# Nanobody mutations against an IS200/IS605 family transposase

Target, an IS200/IS605 family transposase from Bacteroidota: MANPYKKVYLHIVFAVKHRQALLGKDWRDKVFAYIAGILNKRGHYSLAVNGYNDHVHIFFDYSCKELISDLVREIKKASNQYIVENIFTKNKFEWHNGYAVFSVGYRDKEIF

Starting nanobody (numbered sequentially along the chain, as is the target): QVQLVESGGGLVQAGASLRLSCAASGSVSSDVLGSMGWYRQAPGKQRELVAAIFLQFPYTNYADSVKGRFTISRDRAKNMVYLQMNSLKPEDTAVYYCNFAVFYDDGKEESWGQGTQVTVSS

A model of the two together, with the target as the first chain:
């Protein structure tokens, strides 16, 4: 039976593939904001997107209207294209194959 | 292929400490996204994540129930992962399993140890 008040909070983690093309300090926040925009446009609710030079953390309220694997594929594709089109790095940028996903409680969304 | 052997379980009183160890053997590709960690399963309950550490970057993920009490660490030279368990409570009683996971965009592969029993008495 459907629960109209169900909240599904997820934490997704994935990494940059090449050490020569890490997320630069002067532009990584733009990439994180872009990823938040993708989530919101696809009907999810972004809570936080952050990370470091070699990986990304995505915390969001998952709408349950698409497969997580399809969502991650789109996030990686669109953000990679965004990085390349803006020439943020001179080296070939790629996300590493693979991602981890964790379920979290609402109170566990604190920023690390 | 990775094989995992846990050790360090036992029976202790509430408030005590234990240190679990997991020896990993076999070959592991350095260019795959992977993690090592600990899960636990109490009788009649589902297996749950306790702590995980990623191989490619220094991020650790902890279950809320163990934050501040448990610490996961890794010795790369020995291919060992440790779980330091402080301030143990009876609700920490479970079989603890070492886990190795490799993540792909279209799935994951996991290896599990045989498990080590941790029992915490009042």
């Amino acid at each position: 039976m459907a629960n109209p008040y169900k909240k599904v909070y997820l934490h997704i983690v994935f990494a940059v593939k090449h050490r020569q093309a890490l997320l630069g300090k002067d532009w990584r926040d733009k990439v994180f904001a872009y990823i938040a925009g993708i989530l919101n446009k696809r009907g999810h609710y972004s809570l936080a997107v952050n990370g470091y030079n070699d990986h990304v953390h995505i915390f969001f309220d998952y709408s349950c209207k698409e497969l997580i694997s399809d969502l991650v594929r789109e996030i990686k594709k669109a953000s990679n294209q965004y990085i390349v089109e803006n020439i943020f790095t001179k080296n070939k940028f790629e996300w590493h194959n693979g991602y981890a996903v964790f379920s979290v409680g609402y109170r566990d969304k604190e920023i690390f | 292929q990775v094989q995992l052997v846990e050790s360090g379980g036992g029976l202790v009183q509430a408030g005590a400490s234990l240190r679990l160890s997991c020896a990993a053997s076999g070959s592991v590709s350095s260019d795959v996204l992977g993690s090592m960690g600990w899960y636990r399963q109490a009788p009649g309950k589902q297996r749950e994540l306790v702590a995980a550490i990623f191989l490619q970057f220094p991020y650790t993920n902890y279950a809320d129930s163990v934050k501040g009490r448990f610490t996961i660490s890794r010795d790369r030279a020995k291919n060992m992962v440790y779980l330091q368990m402080n301030s143990l409570k009876p609700e920490d009683t479970a079989v603890y399993y070492c886990n190795f996971a490799v993540f792909y965009d279209d799935g994951k592969e996991e290896s599990w140890g045989q498990g080590t029993q941790v029992t915490v008495s009042s």

All structures and outcomes here are computed predictions, and none has been tested in the laboratory.

Candidate 1. The mutation is Y59R, in the nanobody's CDR2, and predicted affinity falls sharply from that of the starting design. The tyrosine lies against H11 and H57 on the target's strands. Arginine leaves both for target F102, and the whole pose shifts: nanobody F54 comes away from target V13 and A100, and framework L49 from F102. A flexible, charged chain is probably a poor substitute for a ring beside these histidines.

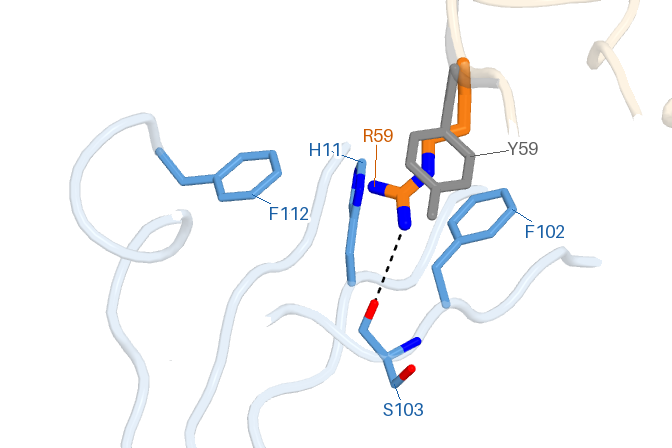
Y59R near target H11, F102, S103 and F112, with the old binder laid onto the new pose and, as in all close-ups, the old side chain gray, the new one orange and target residues blue. Dashes in these pictures mark polar contacts in a single prediction; only those that persist from model to model count as bonds in the text.

Candidate 2. With Y104L in CDR3, predicted binding is weaker than for the starting design. Both tyrosine and leucine only graze the target loop at N97, G98 and Y99, and the candidate even adds a salt bridge from nanobody K67 to target D108. The contacts do not explain the decline.

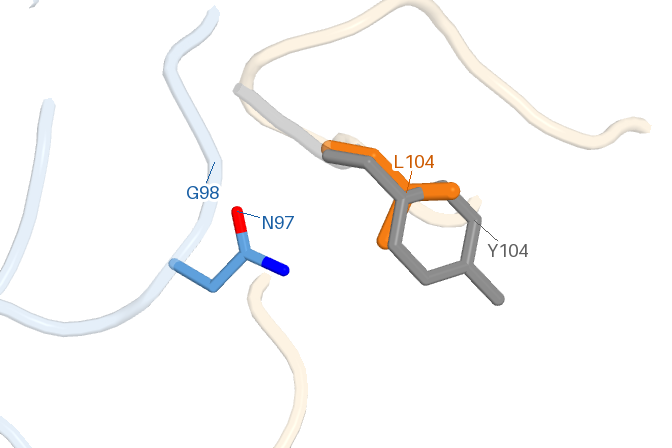
Y104L, with target N97 and G98.

Candidate 3. F103Y+Y104G+D105E changes three consecutive CDR3 residues and is inferior by the score to the starting design. At nanobody position 103, tyrosine keeps the phenylalanine's contact with target Y99 and A100 but loses G98. Position 104 remains marginal to the interface. E105 preserves the aspartate's salt bridge to target K76 and its hydrogen bond to the G98 backbone, but gives up the backbone hydrogen bond and packing with N97. The longer acid may fit this loop less closely, although the effect cannot be assigned to any one mutation.

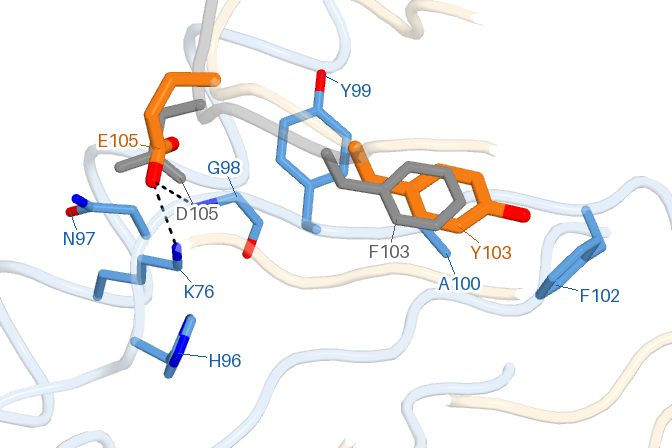
D105E and F103Y, with target K76, F102 and the stretch from H96 to A100.

Candidate 4. D105Q, alone in CDR3, is predicted to bind much worse than the starting design. The aspartate pairs with target K76 and hydrogen bonds to N97 and G98. Neutral glutamine does none of this, instead bonding to the backbone of target S69 and resting against R73 and Y99. Nanobody D106 picks up a salt bridge with R73, while nanobody F103 loses target G98. The likely lesson is that a short acid holds CDR3 in place against this loop, and a charge pair formed nearby does not replace it.

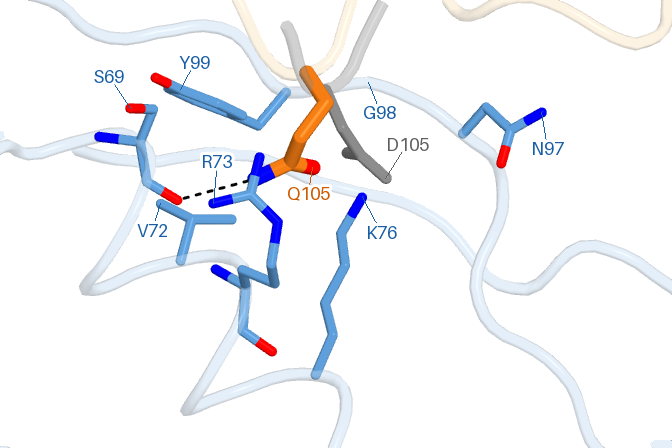
D105Q among target S69, V72, R73, K76, N97, G98 and Y99.

Candidate 5. Predicted affinity falls when F54Y is made in CDR2 of the starting design. The phenylalanine sits on a nonpolar patch formed by target V13, A100 and F102. Tyrosine retains A100 and F102 but not V13. Nanobody Y59 gains a hydrogen bond to target H11, while nanobody L49, F57 and F103 each lose some packing. Burying a hydroxyl without a partner is costly, which may be why this patch suits the plain ring better.

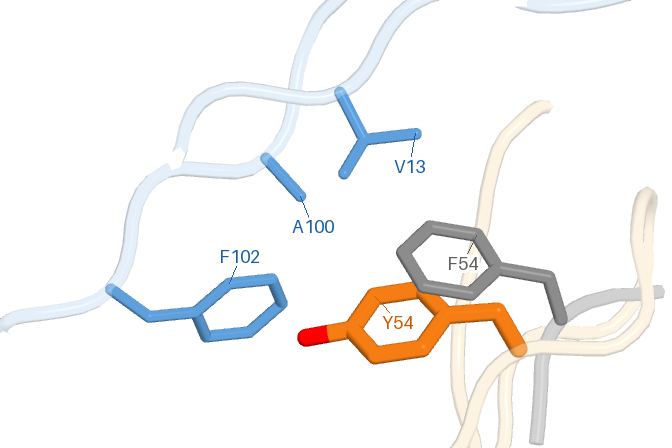
F54Y, with target V13, A100 and F102.

Candidate 6. F57I, also in CDR2, is predicted to bind better than the starting design. The phenylalanine reaches target V13, A15 and H55. The smaller, branched isoleucine keeps H55 and exchanges the others for target D54, which nanobody P58 now touches too. Nanobody F54 loses its contact with V13. A compact side chain may let CDR2 settle more comfortably against target D54 and H55. F57I is carried forward, and this becomes the best design so far.

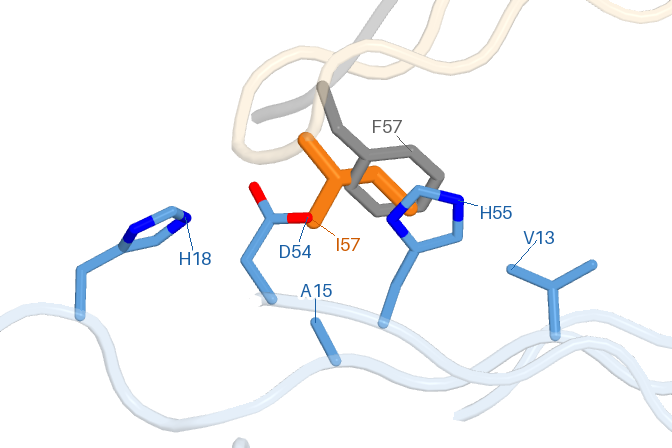
F57I, with target V13, A15, H18, D54 and H55.

Candidate 7. Adding V32G in CDR1 makes predicted binding stronger than in candidate 6. The valine rests on target N97, whereas glycine makes only glancing contact with H96 and N97. The gains appear at other nanobody residues: D31 hydrogen bonds to N97, Y104 packs against it, and D105 adds packing on target K76. Removing the side chain plausibly gives CDR1 and CDR3 room to close around N97, or lets the backbone take a shape that valine resists. The best design so far now carries V32G+F57I.

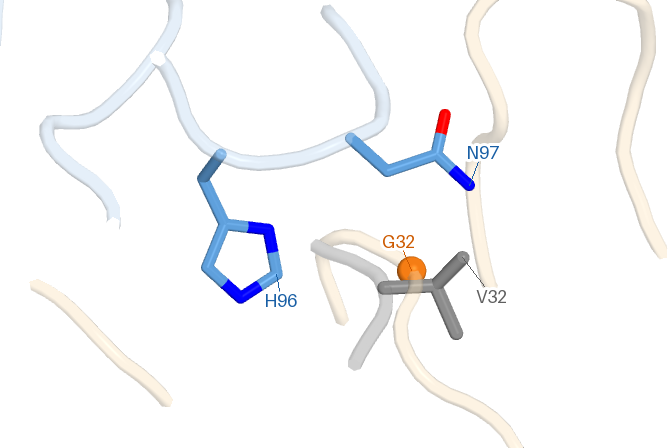
V32G beside target H96 and N97.

Candidate 8. Y59R, this time made in candidate 7, lowers predicted affinity by a wide margin. Here the nanobody's tyrosine covers target H11, V13 and H57. Arginine forms a hydrogen bond to H11 and touches target F102, but abandons V13 and H57. Other contacts rearrange, with nanobody L49 losing F102 and nanobody I57 moving from target D54 to V13. Together with candidate 1, this suggests that arginine fits this surface poorly even when it finds a hydrogen bond.

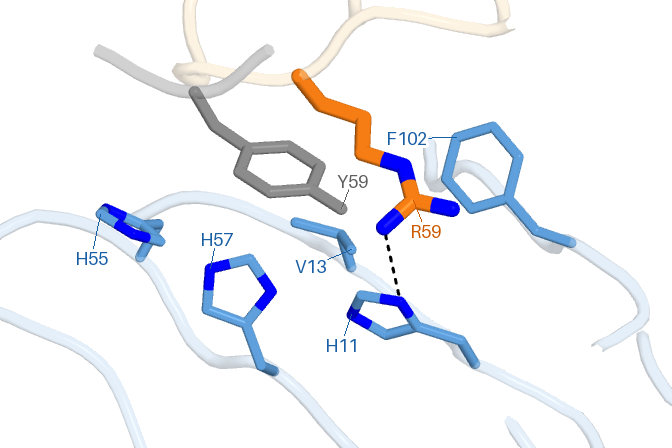
Y59R, with target H11, V13, H55, H57 and F102.

Candidate 9. F54Y on the background of candidate 7 is far inferior by the score. Either ring at this CDR2 position contacts target A100 and F102. Elsewhere, nanobody F103 loses A100 and nanobody D31 gains a backbone hydrogen bond to target H96. These modest changes do not account for the size of the drop, but its direction agrees with candidate 5 and with a hydroxyl being unwelcome on this patch.

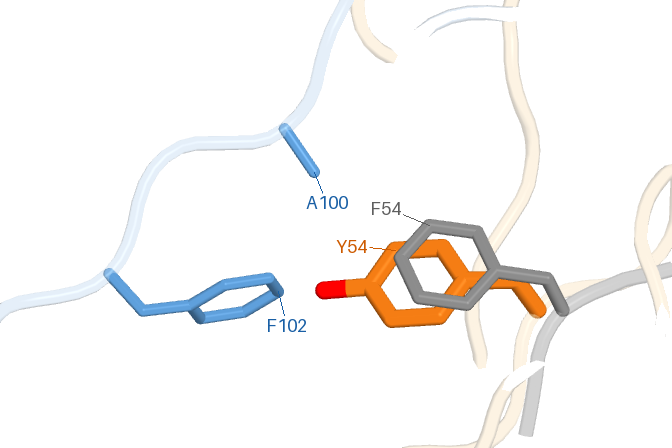
F54Y, with target A100 and F102.

Candidate 10. D105H in CDR3 is predicted to be very harmful relative to candidate 7. The aspartate's links to target K76, N97 and G98 all disappear. Much like the glutamine in candidate 4, histidine moves to target S69, V72, R73 and Y99, hydrogen bonding to R73 and the S69 backbone. Nanobody L33 also loses target G98, and nanobody Y104 loses N97. The new contacts apparently cannot make up for the lost salt bridge and the looser hold on the loop.

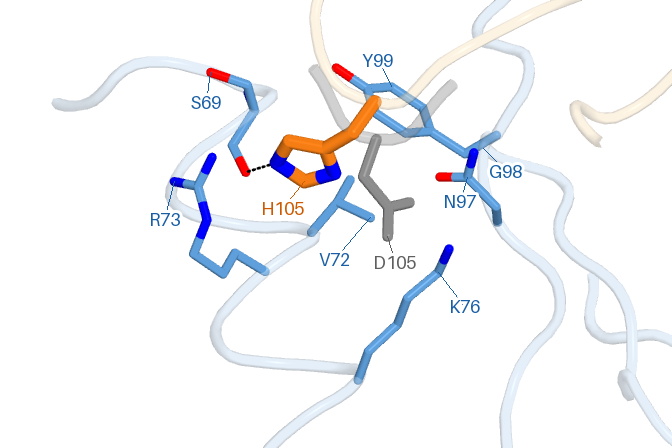
D105H among target S69, V72, R73, K76, N97, G98 and Y99.

Candidate 11. Y59S+N61S+F103Y, spanning CDR2 and CDR3, leaves predicted affinity about level with candidate 7. Nanobody S59 gives up the tyrosine's packing on target H11, V13 and H57, but hydrogen bonds to H57 and touches H55. S61 contacts target F102 as the asparagine does, and Y103 adds target G98 to Y99 and A100. Nanobody F54 and I57 reach target V13 and A15, respectively. Gains and losses may offset each other, but in this combination at least, position 59 can do without a ring. Candidate 7 remains the best design so far.

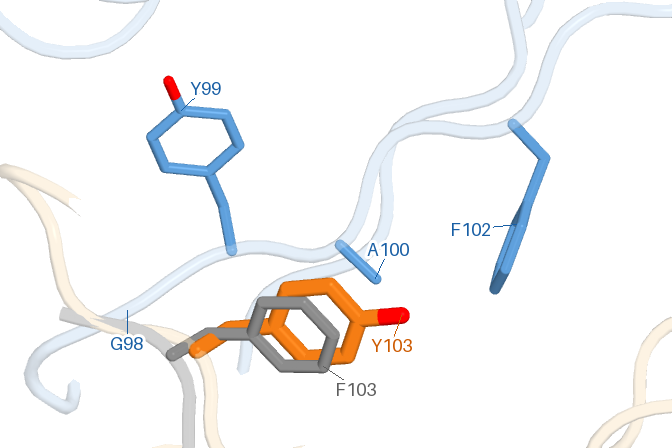
F103Y, with target G98, Y99, A100 and F102.

Candidate 12. With G32H+Y104M+D105G, in CDR1 and CDR3, predicted binding is much weaker than for candidate 7. The candidate has no reliable modelled pose, so its contacts cannot be described. It puts bulk back at nanobody position 32, replaces a tyrosine that rests on target N97, and removes the acid that pairs with target K76. Earlier candidates make each of these a plausible liability, but their shares cannot be separated.

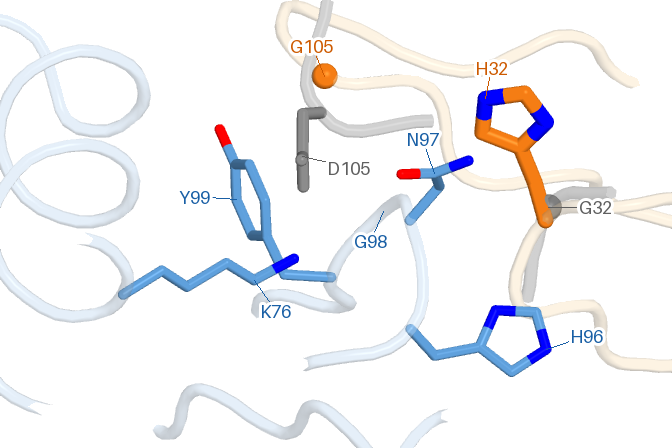
D105G and G32H, with target K76 and the loop from H96 to Y99.

Candidate 13. Predicted affinity falls steeply from candidate 7 with I57G in CDR2. The isoleucine packs against target D54 and H55, while glycine merely brushes D54. In CDR3, nanobody D105 also loses its packing on target K76. Although shrinking phenylalanine to isoleucine is predicted to be helpful in candidate 6, the position seems to need enough side chain to reach H55. Glycine may also make the loop too flexible.

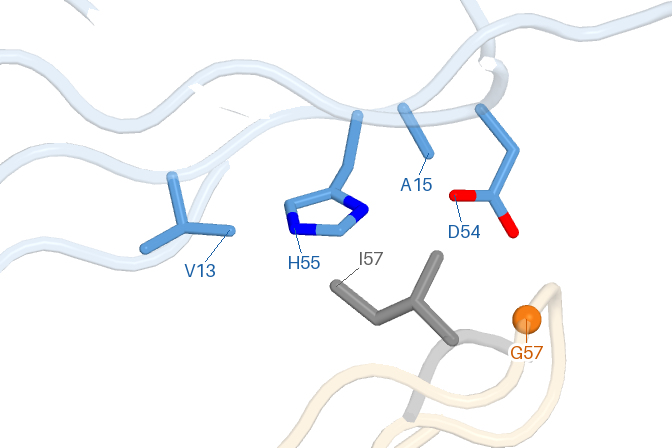
I57G, with target V13, A15, D54 and H55.

Candidate 14. S35M+P58G+F103L places a mutation in each CDR and is superior by the score to candidate 7. In CDR1, serine makes no lasting contact, whereas the longer, nonpolar methionine reaches target F102. In CDR2, glycine gives up the proline's contact with target H55, and nanobody F54 regains target V13. In CDR3, leucine contacts target Y99 and A100 just as phenylalanine does. Fuller coverage of the nonpolar patch is a reasonable explanation, though no candidate tests these mutations separately. All three are carried forward with V32G and F57I in the best design so far.

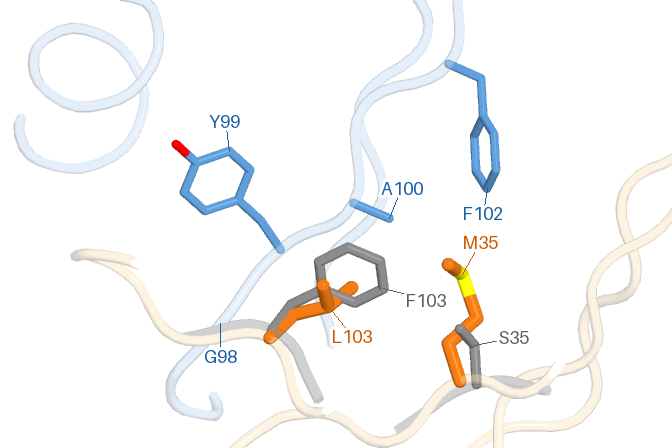
F103L and S35M, with target G98, Y99, A100 and F102.

Candidate 15. L33E, in CDR1, is predicted to bind far worse than candidate 14. The leucine lies on target G98 and Y99, and its backbone hydrogen bonds to the backbone of N97. With glutamate, the nanobody's placement is too uncertain to read contacts from. A likely cause is the cost of burying a charge where the target offers mainly backbone and an aromatic ring.

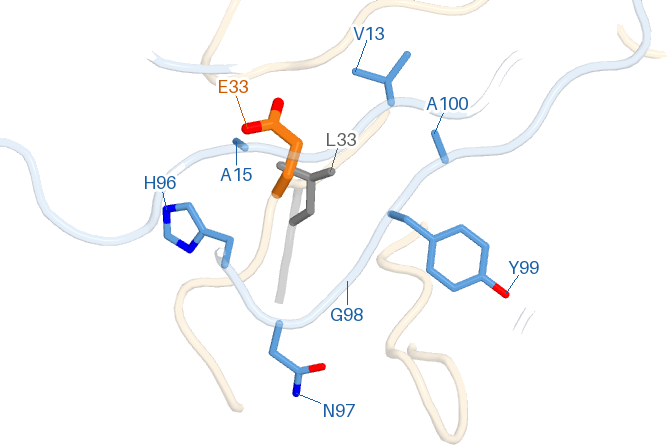
L33E, with target V13, A15 and the stretch from H96 to A100.

Candidate 16. I57F restores the original CDR2 residue in candidate 14, and predicted binding is much weaker. The ring returns to target V13, A15 and H55 and leaves target D54. Nanobody L33, M35 and A52 gain packing on target F14, A100 and F102, respectively. However, nanobody D31 and L33 lose their hydrogen bonds to target N97, and framework L49 loses F102. The larger side chain may shift the nanobody enough to loosen CDR1's grip. The preference for isoleucine agrees with candidate 6.

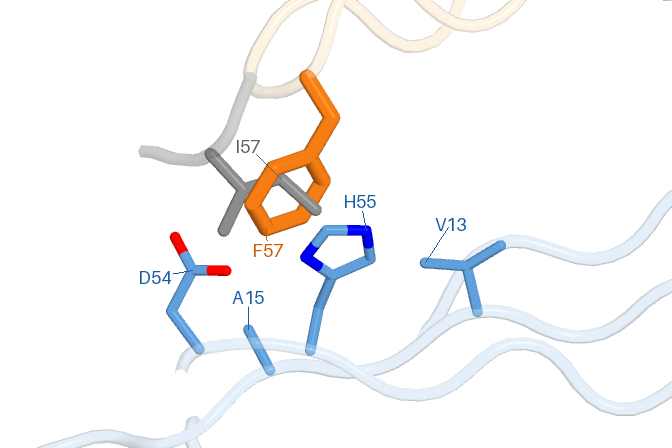
I57F, with target V13, A15, D54 and H55.

Candidate 17. Made in CDR2 of candidate 14, F54R causes a large fall in predicted affinity. The phenylalanine covers target V13, A100 and F102, and no dependable pose emerges with arginine in its place. Those residues offer nothing to balance a positive charge. Taken with both F54Y candidates, the result suggests that this site needs a fully nonpolar side chain.

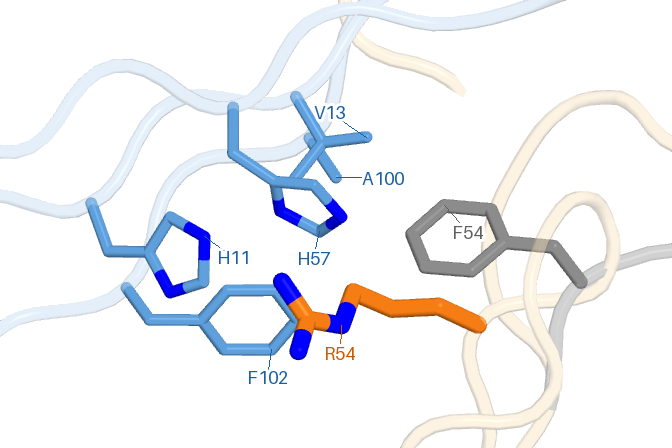
F54R, with target H11, V13, H57, A100 and F102.

Candidate 18. D31T+G32A+L103I, in CDR1 and CDR3, ranks as far inferior by the score to candidate 14. The modelled pose is unreliable, so only the old contacts offer clues. The mutations replace an aspartate that hydrogen bonds to target N97, add a methyl group beside that same residue, and move the branch point of the side chain lying on target Y99 and A100. Small changes in shape may matter along this loop, but none can be singled out.

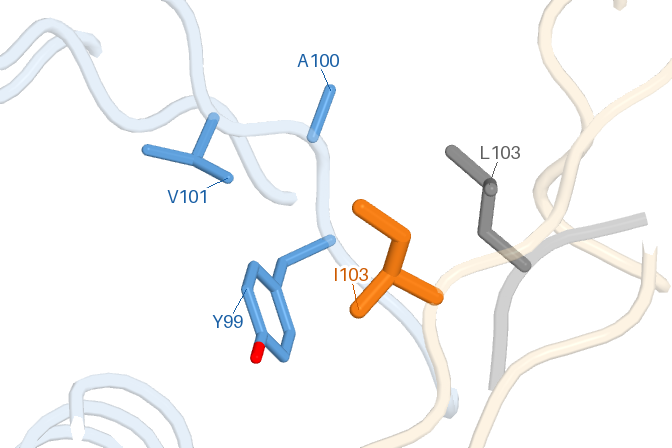
L103I, with target Y99, A100 and V101.

The best design overall is candidate 14, which carries V32G+S35M+F57I+P58G+F103L. It is predicted to bind far better than the starting design, and its interface is modelled with confidence.

Final nanobody: QVQLVESGGGLVQAGASLRLSCAASGSVSSDGLGMMGWYRQAPGKQRELVAAIFLQIGYTNYADSVKGRFTISRDRAKNMVYLQMNSLKPEDTAVYYCNFAVLYDDGKEESWGQGTQVTVSS

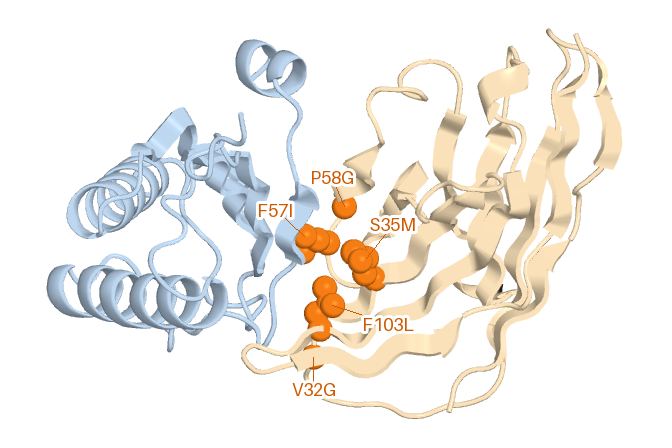
The whole final complex, with the target pale blue, the nanobody pale orange and the side chains that differ from the start as orange spheres.

On the target's strands, the predictions favor nonpolar cover for V13, A100 and F102. Nanobody F54 spans this patch, with M35, L49 and N61 also meeting F102. Nanobody position 57 does best with a medium-sized, branched side chain against target D54 and H55, isoleucine outranking both phenylalanine and glycine. Nanobody Y59 suits target H11, V13 and H57, although serine is tolerated in one combination.

Along the target loop from N97 to A100, the predictions favor a close fit supported by hydrogen bonds. Aspartate at nanobody position 105 pairs with target K76 and bonds to N97 and G98. Nanobody D31, L33 and Y104 gather around N97, and glycine at 32 appears to leave them room. Leucine at nanobody 33 covers target G98 and Y99, while leucine or phenylalanine at 103 covers Y99 and A100. The methionine at 35, glycine at 58 and leucine at 103 are supported only as a set.

The changes that the predictions disfavor in the nanobody are a hydroxyl or positive charge at 54, arginine at 59, glutamate at 33, leucine at 104, a bulky side chain at 32, and loss of the short acid at 105. Added contacts elsewhere repeatedly fail to compensate when the hold on target N97 is loosened.